# Mutating a nanobody against an AMP-binding enzyme C-terminal domain

Target, an AMP-binding enzyme C-terminal domain-containing protein from the Terrabacteria group: MAGYRIGPFDVESVLVQHERVVEAAVIGVPDTLRGEVLEAFVVPRPGTPPGEDLVTDLQQLVKRKFAAHAYPRAVHLTDQLPKTPSGKIQRSLLRRQSTQTTGRPQAGPTGETNS

Starting nanobody: QVQLVESGGGLVQAGGSLRLSCAASGNIIFLYTMGWYRQTPGSQRELVATIRRYNTNYAGNTNYVDSVKGRFTISGDNAKNTVYLQMSSLKPEDTAVYYCNLDLHTIVDGKKVNYWGQGTQVTVSS

The predicted pose of the binder on its target:
Amino acid sequence: MAGYRIGPFDVESVLVQHERVVEAAVIGVPDTLRGEVLEAFVVPRPGTPPGEDLVTDLQQLVKRKFAAHAYPRAVHLTDQLPKTPSGKIQRSLLRRQSTQTTGRPQAGPTGETNS
Amino acid sequence: QVQLVESGGGLVQAGGSLRLSCAASGNIIFLYTMGWYRQTPGSQRELVATIRRYNTNYAGNTNYVDSVKGRFTISGDNAKNTVYLQMSSLKPEDTAVYYCNLDLHTIVDGKKVNYWGQGTQVTVSS
Repeated sequence: MAGYRIGPFDVESVLVQHERVVEAAVIGVPDTLRGEVLEAFVVPRPGTPPGEDLVTDLQQLVKRKFAAHAYPRAVHLTDQLPKTPSGKIQRSLLRRQSTQTTGRPQAGPTGETNS
Repeated sequence: QVQLVESGGGLVQAGGSLRLSCAASGNIIFLYTMGWYRQTPGSQRELVATIRRYNTNYAGNTNYVDSVKGRFTISGDNAKNTVYLQMSSLKPEDTAVYYCNLDLHTIVDGKKVNYWGQGTQVTVSS
């Protein structure tokens, strides 16, 4: 959406509408090409098998509300969001985990890379 | 950056046993699937067994290819991000390079996020 800026809370508000989502947190992550991109962390309802179906549903939900290029770069599934003793989500920890686990995916053995 | 460290391969006689181990580096808070694939020269890499790291009460968190059911058991230590493949009643057709895989169940910029180990040779002599 040209001229409209989508923030982390806008995306969070949409994600928590999904019937299989217990809670969600969205963070801004530095990106070389775009300056900043959004990444989402989602706690699915107990008993929901995590997999590409839920991630795809959530990406489509955000895409319908805001446009294809406005949805988060990544949607991560997790058991729980890290919180302070007062219950506040520790977004800096989520950012650190995102950088450590998704920033530079390792290529697989022969034949599993960009060939 | 996630790295996978594999161990446990080797040479064993038919009917014997081996235990493979794969440890993922880092403190990963995401849900993921780890598992083992195997490959012989001239063939495609094939699934052997996987274990999903989801809540401990989820039934069906393991999966096996039919040819190893009842002989191989995959298990995990969630605290160490490590999986094990106990291989029993080994047959010459189990001979292959075994690769550990970590699937983070995410897509970043249109690409699935997967990590692979370097592979460990398992050789079963008749």

The site spans the target's A74–T78 strand, nearby loops and helical residues such as E52, Q97 and T101. The binder reaches it mainly through its CDR1 and CDR3 loops. Numbering is sequential along each chain, not by an antibody scheme.

All structures are modelled, and binding effects are predicted from them rather than measured. Each variant is compared with the parent sequence, the best design so far.

## L31Y/H105V/D109Y

Would L31Y/H105V/D109Y outcompete the starting nanobody for the target?

Result: Yes, it is predicted to, and all three mutations are carried forward.

Binder Y31 keeps leucine's backbone hydrogen bond to target L77, while its larger ring reaches P44 and P50 and it hydrogen-bonds to D79. Binder V105 settles against target G51, where histidine only grazed V55 and V75. Binder Y109 adds a backbone bond to target R73. Fuller packing probably helps, though no mutation can be credited alone.

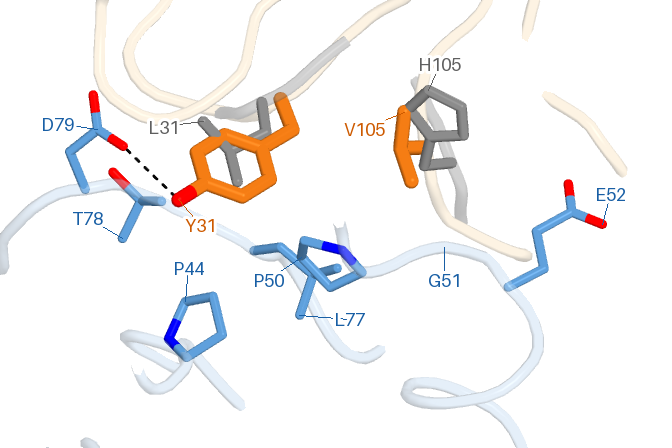
L31Y and H105V, with old side chains gray, new ones orange, and target residues including P44, P50, G51 and D79 blue. Dashes in these pictures mark polar contacts in a single prediction; a bond that most other predictions lack is treated as absent in the text.

## I28L/Y31N/Y115G

If we swap in I28L/Y31N/Y115G, does the binder hold on any differently?

Result: Yes, its predicted hold is far weaker, so the parent sequence stays.

In the parent, binder I28 and Y115 rest on target T101, and binder Y31 covers target P44 and P50. The variant cannot be placed reliably, so its contacts are unknown, but removing two aromatic rings plausibly costs packing.

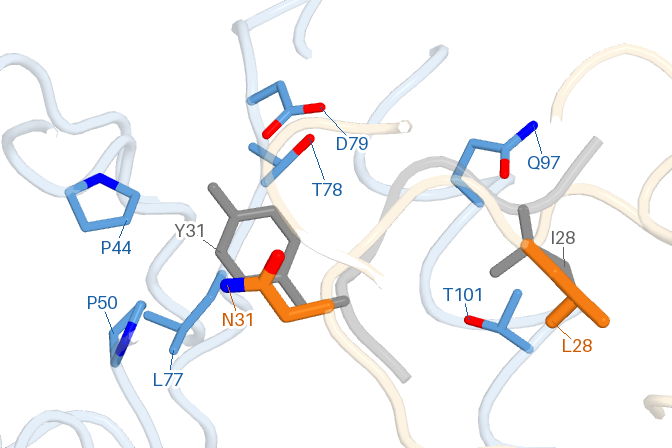
Y31N and I28L laid onto the parent's pose, near target P44, P50, D79 and T101.

## Y54F/T56R

Should I worry about what Y54F/T56R does to binding?

Result: No, predicted binding is about the same. The parent sequence is kept.

Binder F54 still lies against target P50 but lacks the hydroxyl to bond with its backbone. Binder R56 hydrogen-bonds to target D79 and Q80, where threonine had no stable contact. Some packing disappears elsewhere, so gains and losses may cancel.

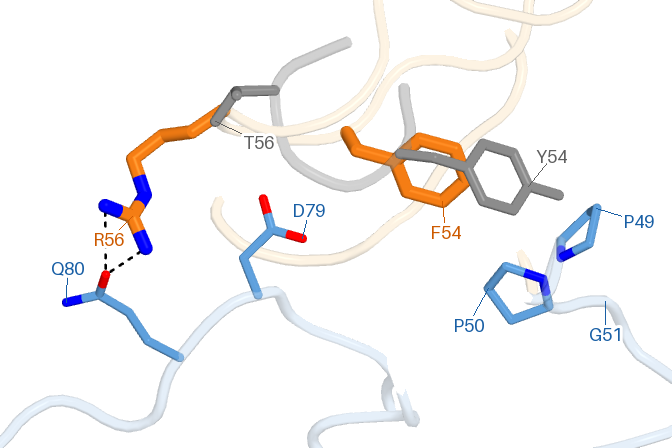
Y54F and T56R beside target P50, D79 and Q80.

## N27D/L104N

Would N27D/L104N outcompete the parent sequence?

Result: No, it is expected to lose by a wide margin and is dropped.

Binder N27 has a backbone-mediated hydrogen bond with target Q97, and binder L104 leans on target T101. No dependable pose emerges for the variant. The added charge or the loss of a hydrophobic side chain could be responsible.

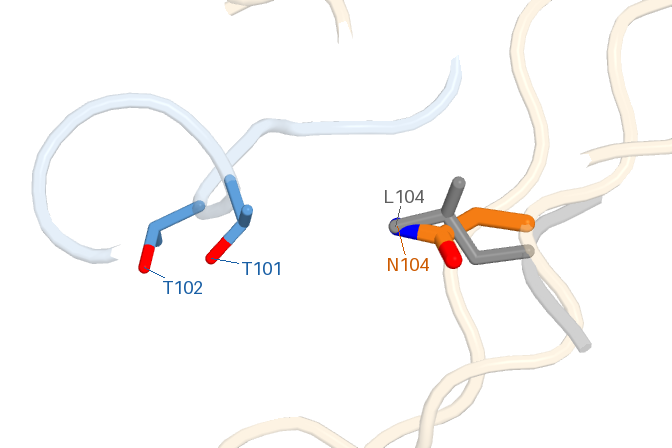
L104N beside target T101 and T102.

## F30M/Y109E

With F30M/Y109E swapped in, does the binder's hold change?

Result: Yes, it is predicted to hold on better, and this becomes the parent sequence.

Binder M30 keeps phenylalanine's contacts with target F41, H76, Q97 and T101, giving up S98. Binder E109 still touches target R73 but loses tyrosine's backbone bond and wider packing. With no contact gained, the improvement has no clear explanation. Flexible methionine may fit more easily, or glutamate may suit the nearby arginines.

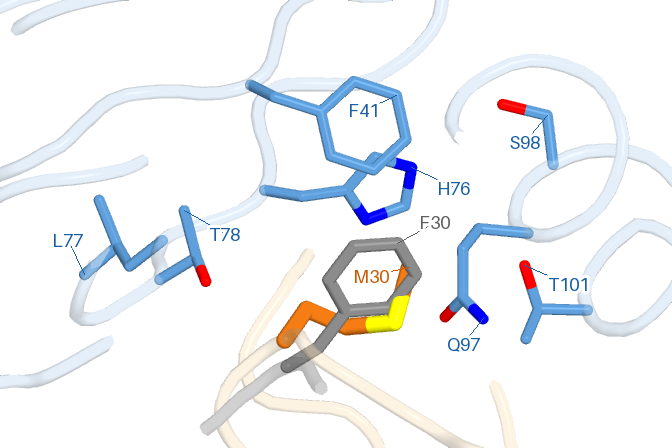
F30M among target F41, H76, Q97 and T101.

## Y54I/N55L/Y115N

Is Y54I/N55L/Y115N any cause for concern?

Result: Yes, binding is predicted to worsen greatly, so the parent sequence stands.

Binder N115 loses tyrosine's hydrogen bond to the target T101 backbone, probably because it is too short. Binder L55 keeps a backbone bond with target D79 but no longer packs there, while binder I54 only brushes D79, as tyrosine did. The pose shifts, and new salt bridges from binder E109 to target R34 and R104 apparently cannot compensate.

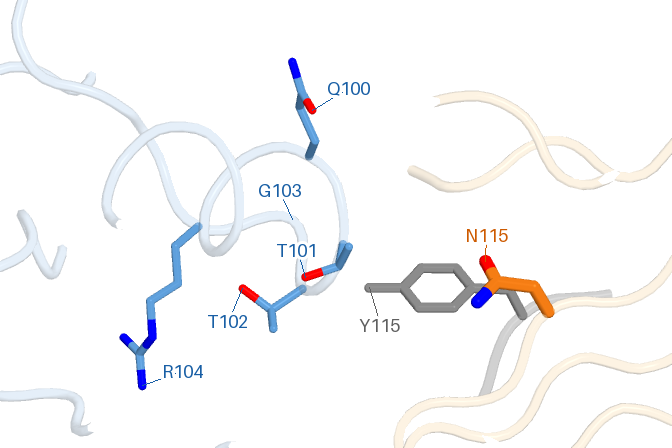
Y115N beside target Q100, T101 and T102.

## N55K/Y58W/I107Y

Would N55K/Y58W/I107Y beat the parent sequence to the target?

Result: No, it is predicted to fall far behind and is set aside.

Binder Y58 bonds to the target G47 backbone and rests on P49 and P50, whereas tryptophan finds no lasting contact. Binder K55 loses the backbone bond with target D79. Binder Y107 gains a hydrogen bond to target E52 but gives up one to Q59. The losses in CDR2, at 55 and 58, may outweigh the gains.

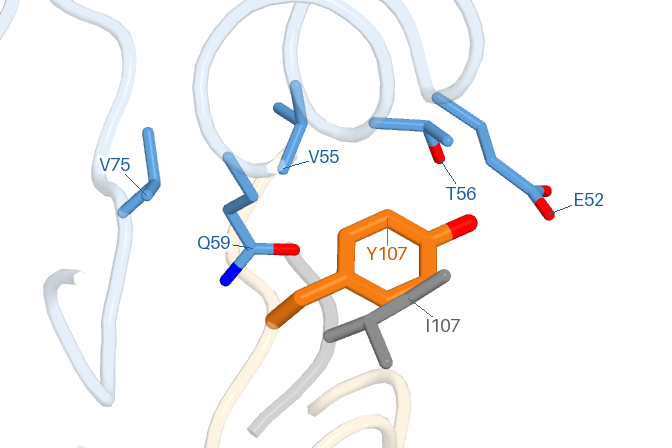
I107Y beside target E52, V55 and Q59.

## Y31L/V105G

If we swap in Y31L/V105G, does the binder grip differently?

Result: Yes, its modelled grip is much weaker, and neither mutation is kept.

Returning binder position 31 to leucine preserves the backbone bond to target L77 but forfeits P44, P50 and D79. Binder G105 trades packing against target G51 and E52 for its own backbone bond to L77. This suggests that backbone pairing does not replace side-chain coverage here.

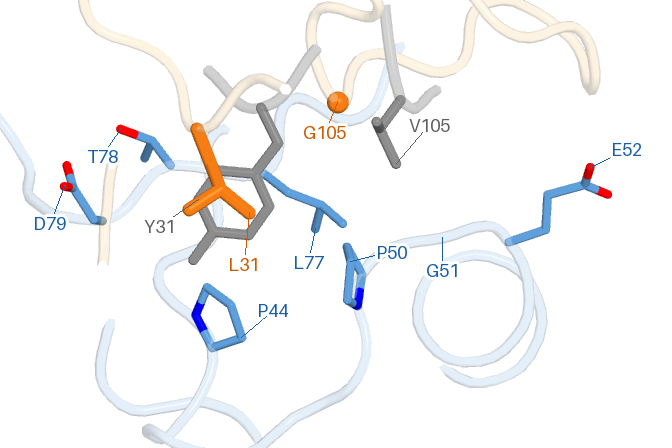
Y31L and V105G with target P44, P50, G51, E52 and L77.

## Y31R/K112L

Should I be worried about binding with Y31R/K112L?

Result: Yes, a large drop is predicted, so the parent sequence remains.

Binder R31 forms a salt bridge with target D79 but loses tyrosine's packing against P50, T78 and D79. Binder L112, being uncharged, cannot keep lysine's salt bridge to target E52. Either loss could outweigh the new charge pair.

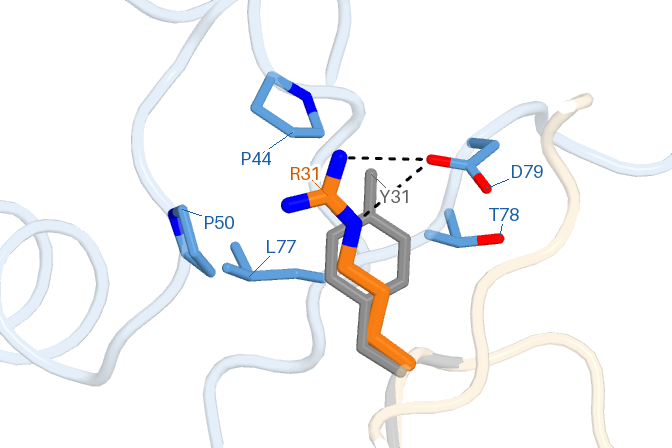
Y31R near target P44, P50, L77 and D79.

## Y31G/L104I

Would Y31G/L104I win the target from the parent sequence?

Result: No, it is expected to lose heavily and is discarded.

Binder G31 merely skims target L77 and T78, losing even the backbone bond. Binder I104 hardly reaches target T101, where leucine packed, and the pose shifts. Glycine removes the ring and adds flexibility, which may loosen CDR1 from the strand.

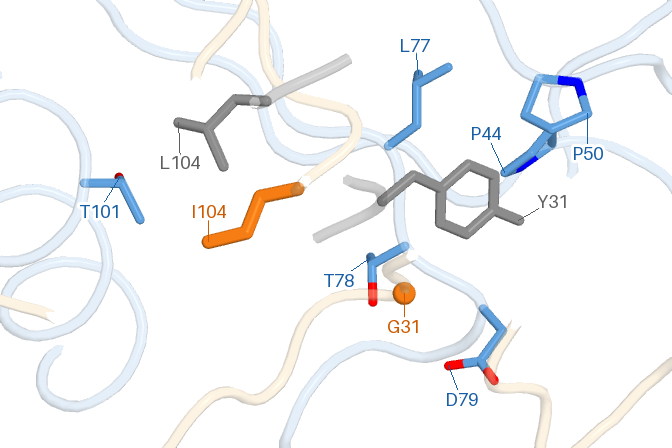
Y31G and L104I with target L77, T78 and T101.

## G26F/I28V/I29V

Does swapping in G26F/I28V/I29V alter the binder's hold?

Result: Yes, the predicted hold improves, and all three mutations join the parent sequence.

Where glycine only grazed target Q100, binder F26 lies against R96, Q97 and Q100, whose long side chains offer a ring some surface. Binder V28 moves from glancing contact with target Q97 to packing against T101. Binder V29 keeps its backbone bonds to target T78 and Q97 but leaves P82. Better coverage of the helix is a plausible reason for the joint gain.

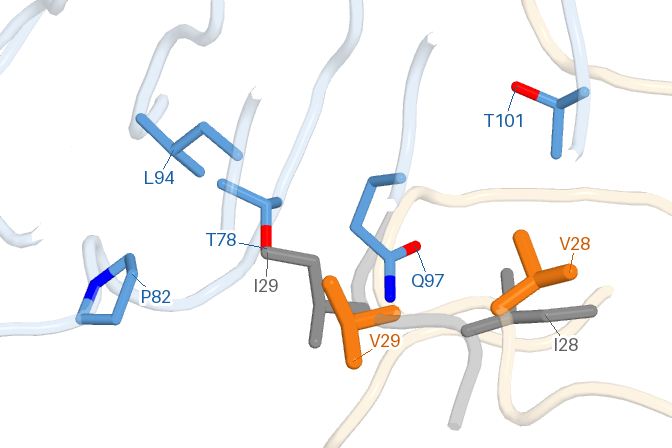
I29V and I28V near target T78, P82, Q97 and T101.

## R52K/Y54R

Need I worry about how R52K/Y54R affects binding?

Result: Yes, computed binding is far worse, so the parent sequence is unchanged.

Binder R52 forms a salt bridge with target E52, which the shorter lysine misses despite its equal charge. Binder R54 gives up tyrosine's contact with target P50 and scarcely meets D79. Reach and shape seem to matter beyond positive charge.

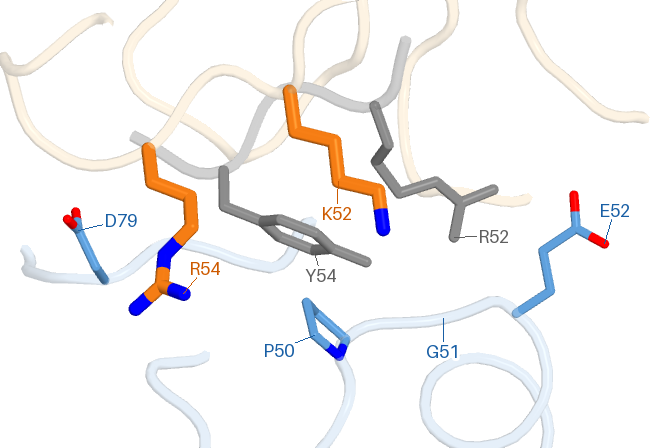
Y54R and R52K beside target P50, E52 and D79.

## T106V/V108A/Y115R

Would T106V/V108A/Y115R outcompete the parent sequence?

Result: No, it is predicted to do much worse and is not kept.

Binder V106 resembles threonine in shape and still touches target H76, but has no hydroxyl for the V75 backbone. Binder A108 retains target T102 but loses R73. Binder R115 loses tyrosine's bond to the target T101 backbone. The missing hydrogen bonds are likely contributors.

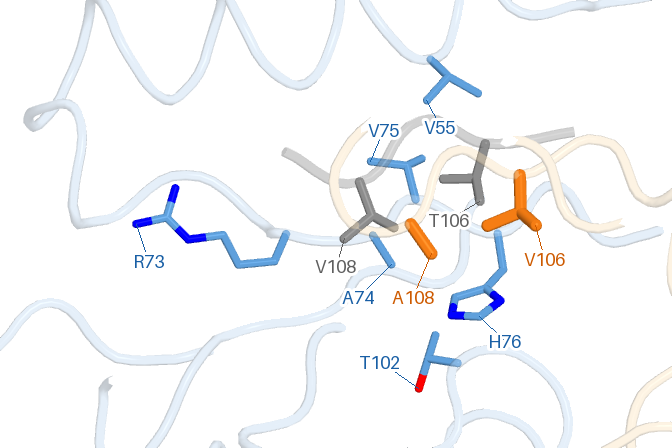
T106V and V108A beside target R73, V75, H76 and T102.

## F26G/V105G/T106I

If we swap in F26G/V105G/T106I, is the hold any different?

Result: Yes, it is predicted to weaken sharply, and the parent sequence stays.

In the parent, binder F26 covers the target helix around Q97, binder V105 meets target G51 and E52, and binder T106 bonds to target V75. The variant's pose is too uncertain to interpret, but it plausibly undermines all these supports.

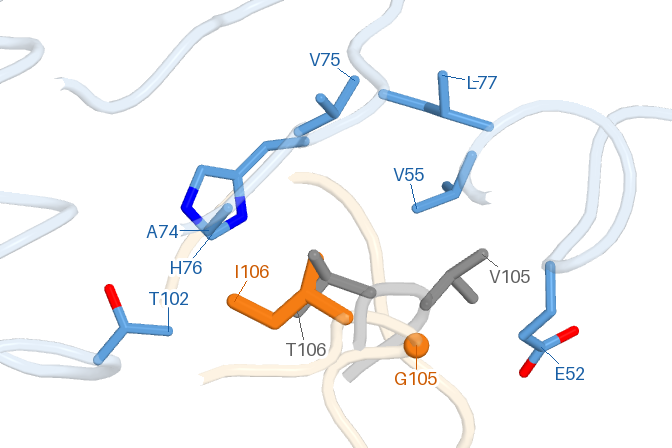
T106I and V105G laid onto the parent's pose, near target E52, V75 and H76.

## Y31F/T106K

Should Y31F/T106K make me uneasy about binding?

Result: Yes, binding is expected to be far poorer, and the variant is dropped.

Both mutations remove a hydroxyl: in the parent, binder Y31 hydrogen-bonds to target D79, and binder T106 to the target V75 backbone. Lysine also adds length and charge. Without a trustworthy pose or single mutations, the cause remains unresolved.

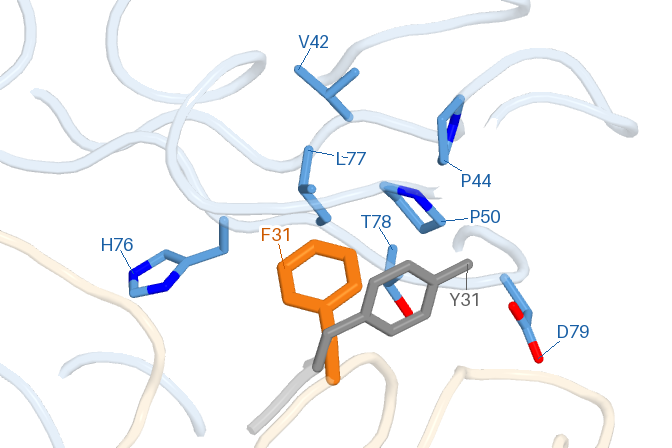
Y31F laid onto the parent's pose, near target P44, P50 and D79.

## The final design

The best design carries G26F/I28V/I29V/F30M/L31Y/H105V/D109E. It is predicted to bind far better than the start, with a confidently modelled interface.

Final sequence: QVQLVESGGGLVQAGGSLRLSCAASFNVVMYYTMGWYRQTPGSQRELVATIRRYNTNYAGNTNYVDSVKGRFTISGDNAKNTVYLQMSSLKPEDTAVYYCNLDLVTIVEGKKVNYWGQGTQVTVSS

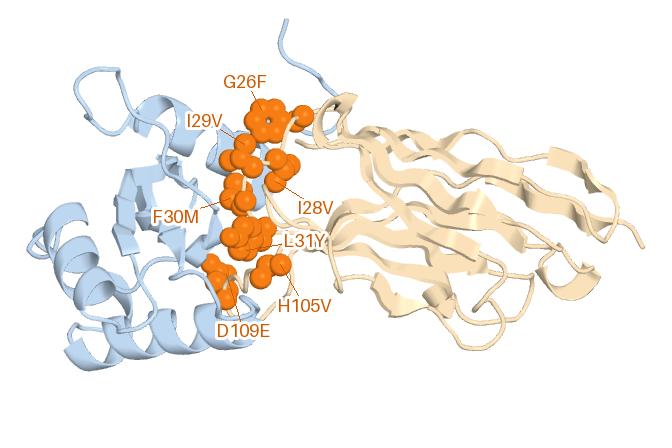
The whole final complex, with the target pale blue, the binder pale orange and side chains that differ from the start as orange spheres.

## What does this target want from a binder?

Every variant combines mutations, so preferences at single positions are inferences.

In the binder's CDR1, the predictions favor backbone bonds from positions 29 and 31 to the target strand, with tyrosine at 31 covering target P44 and P50 and bonding to D79. They also favor an aromatic ring at binder 26 and hydrophobic side chains at 28 to 30 against the target's R96–T101 helix.

In CDR3, they favor leucine at 104 and valines at 105 and 108 for packing, plus the hydroxyls of binder T106 and Y115 for the target backbone at V75 and T101. The favored charge pairs join binder R52 and K112 to target E52, and binder E109 to target R104. A ring at binder 54 appears to suit target P50.

The predictions argue against replacing binder Y31, T106 or Y115, or cutting packing side chains down to glycine: every such variant fares far worse. They also discourage trading established packing and hydrogen bonds for a new salt bridge.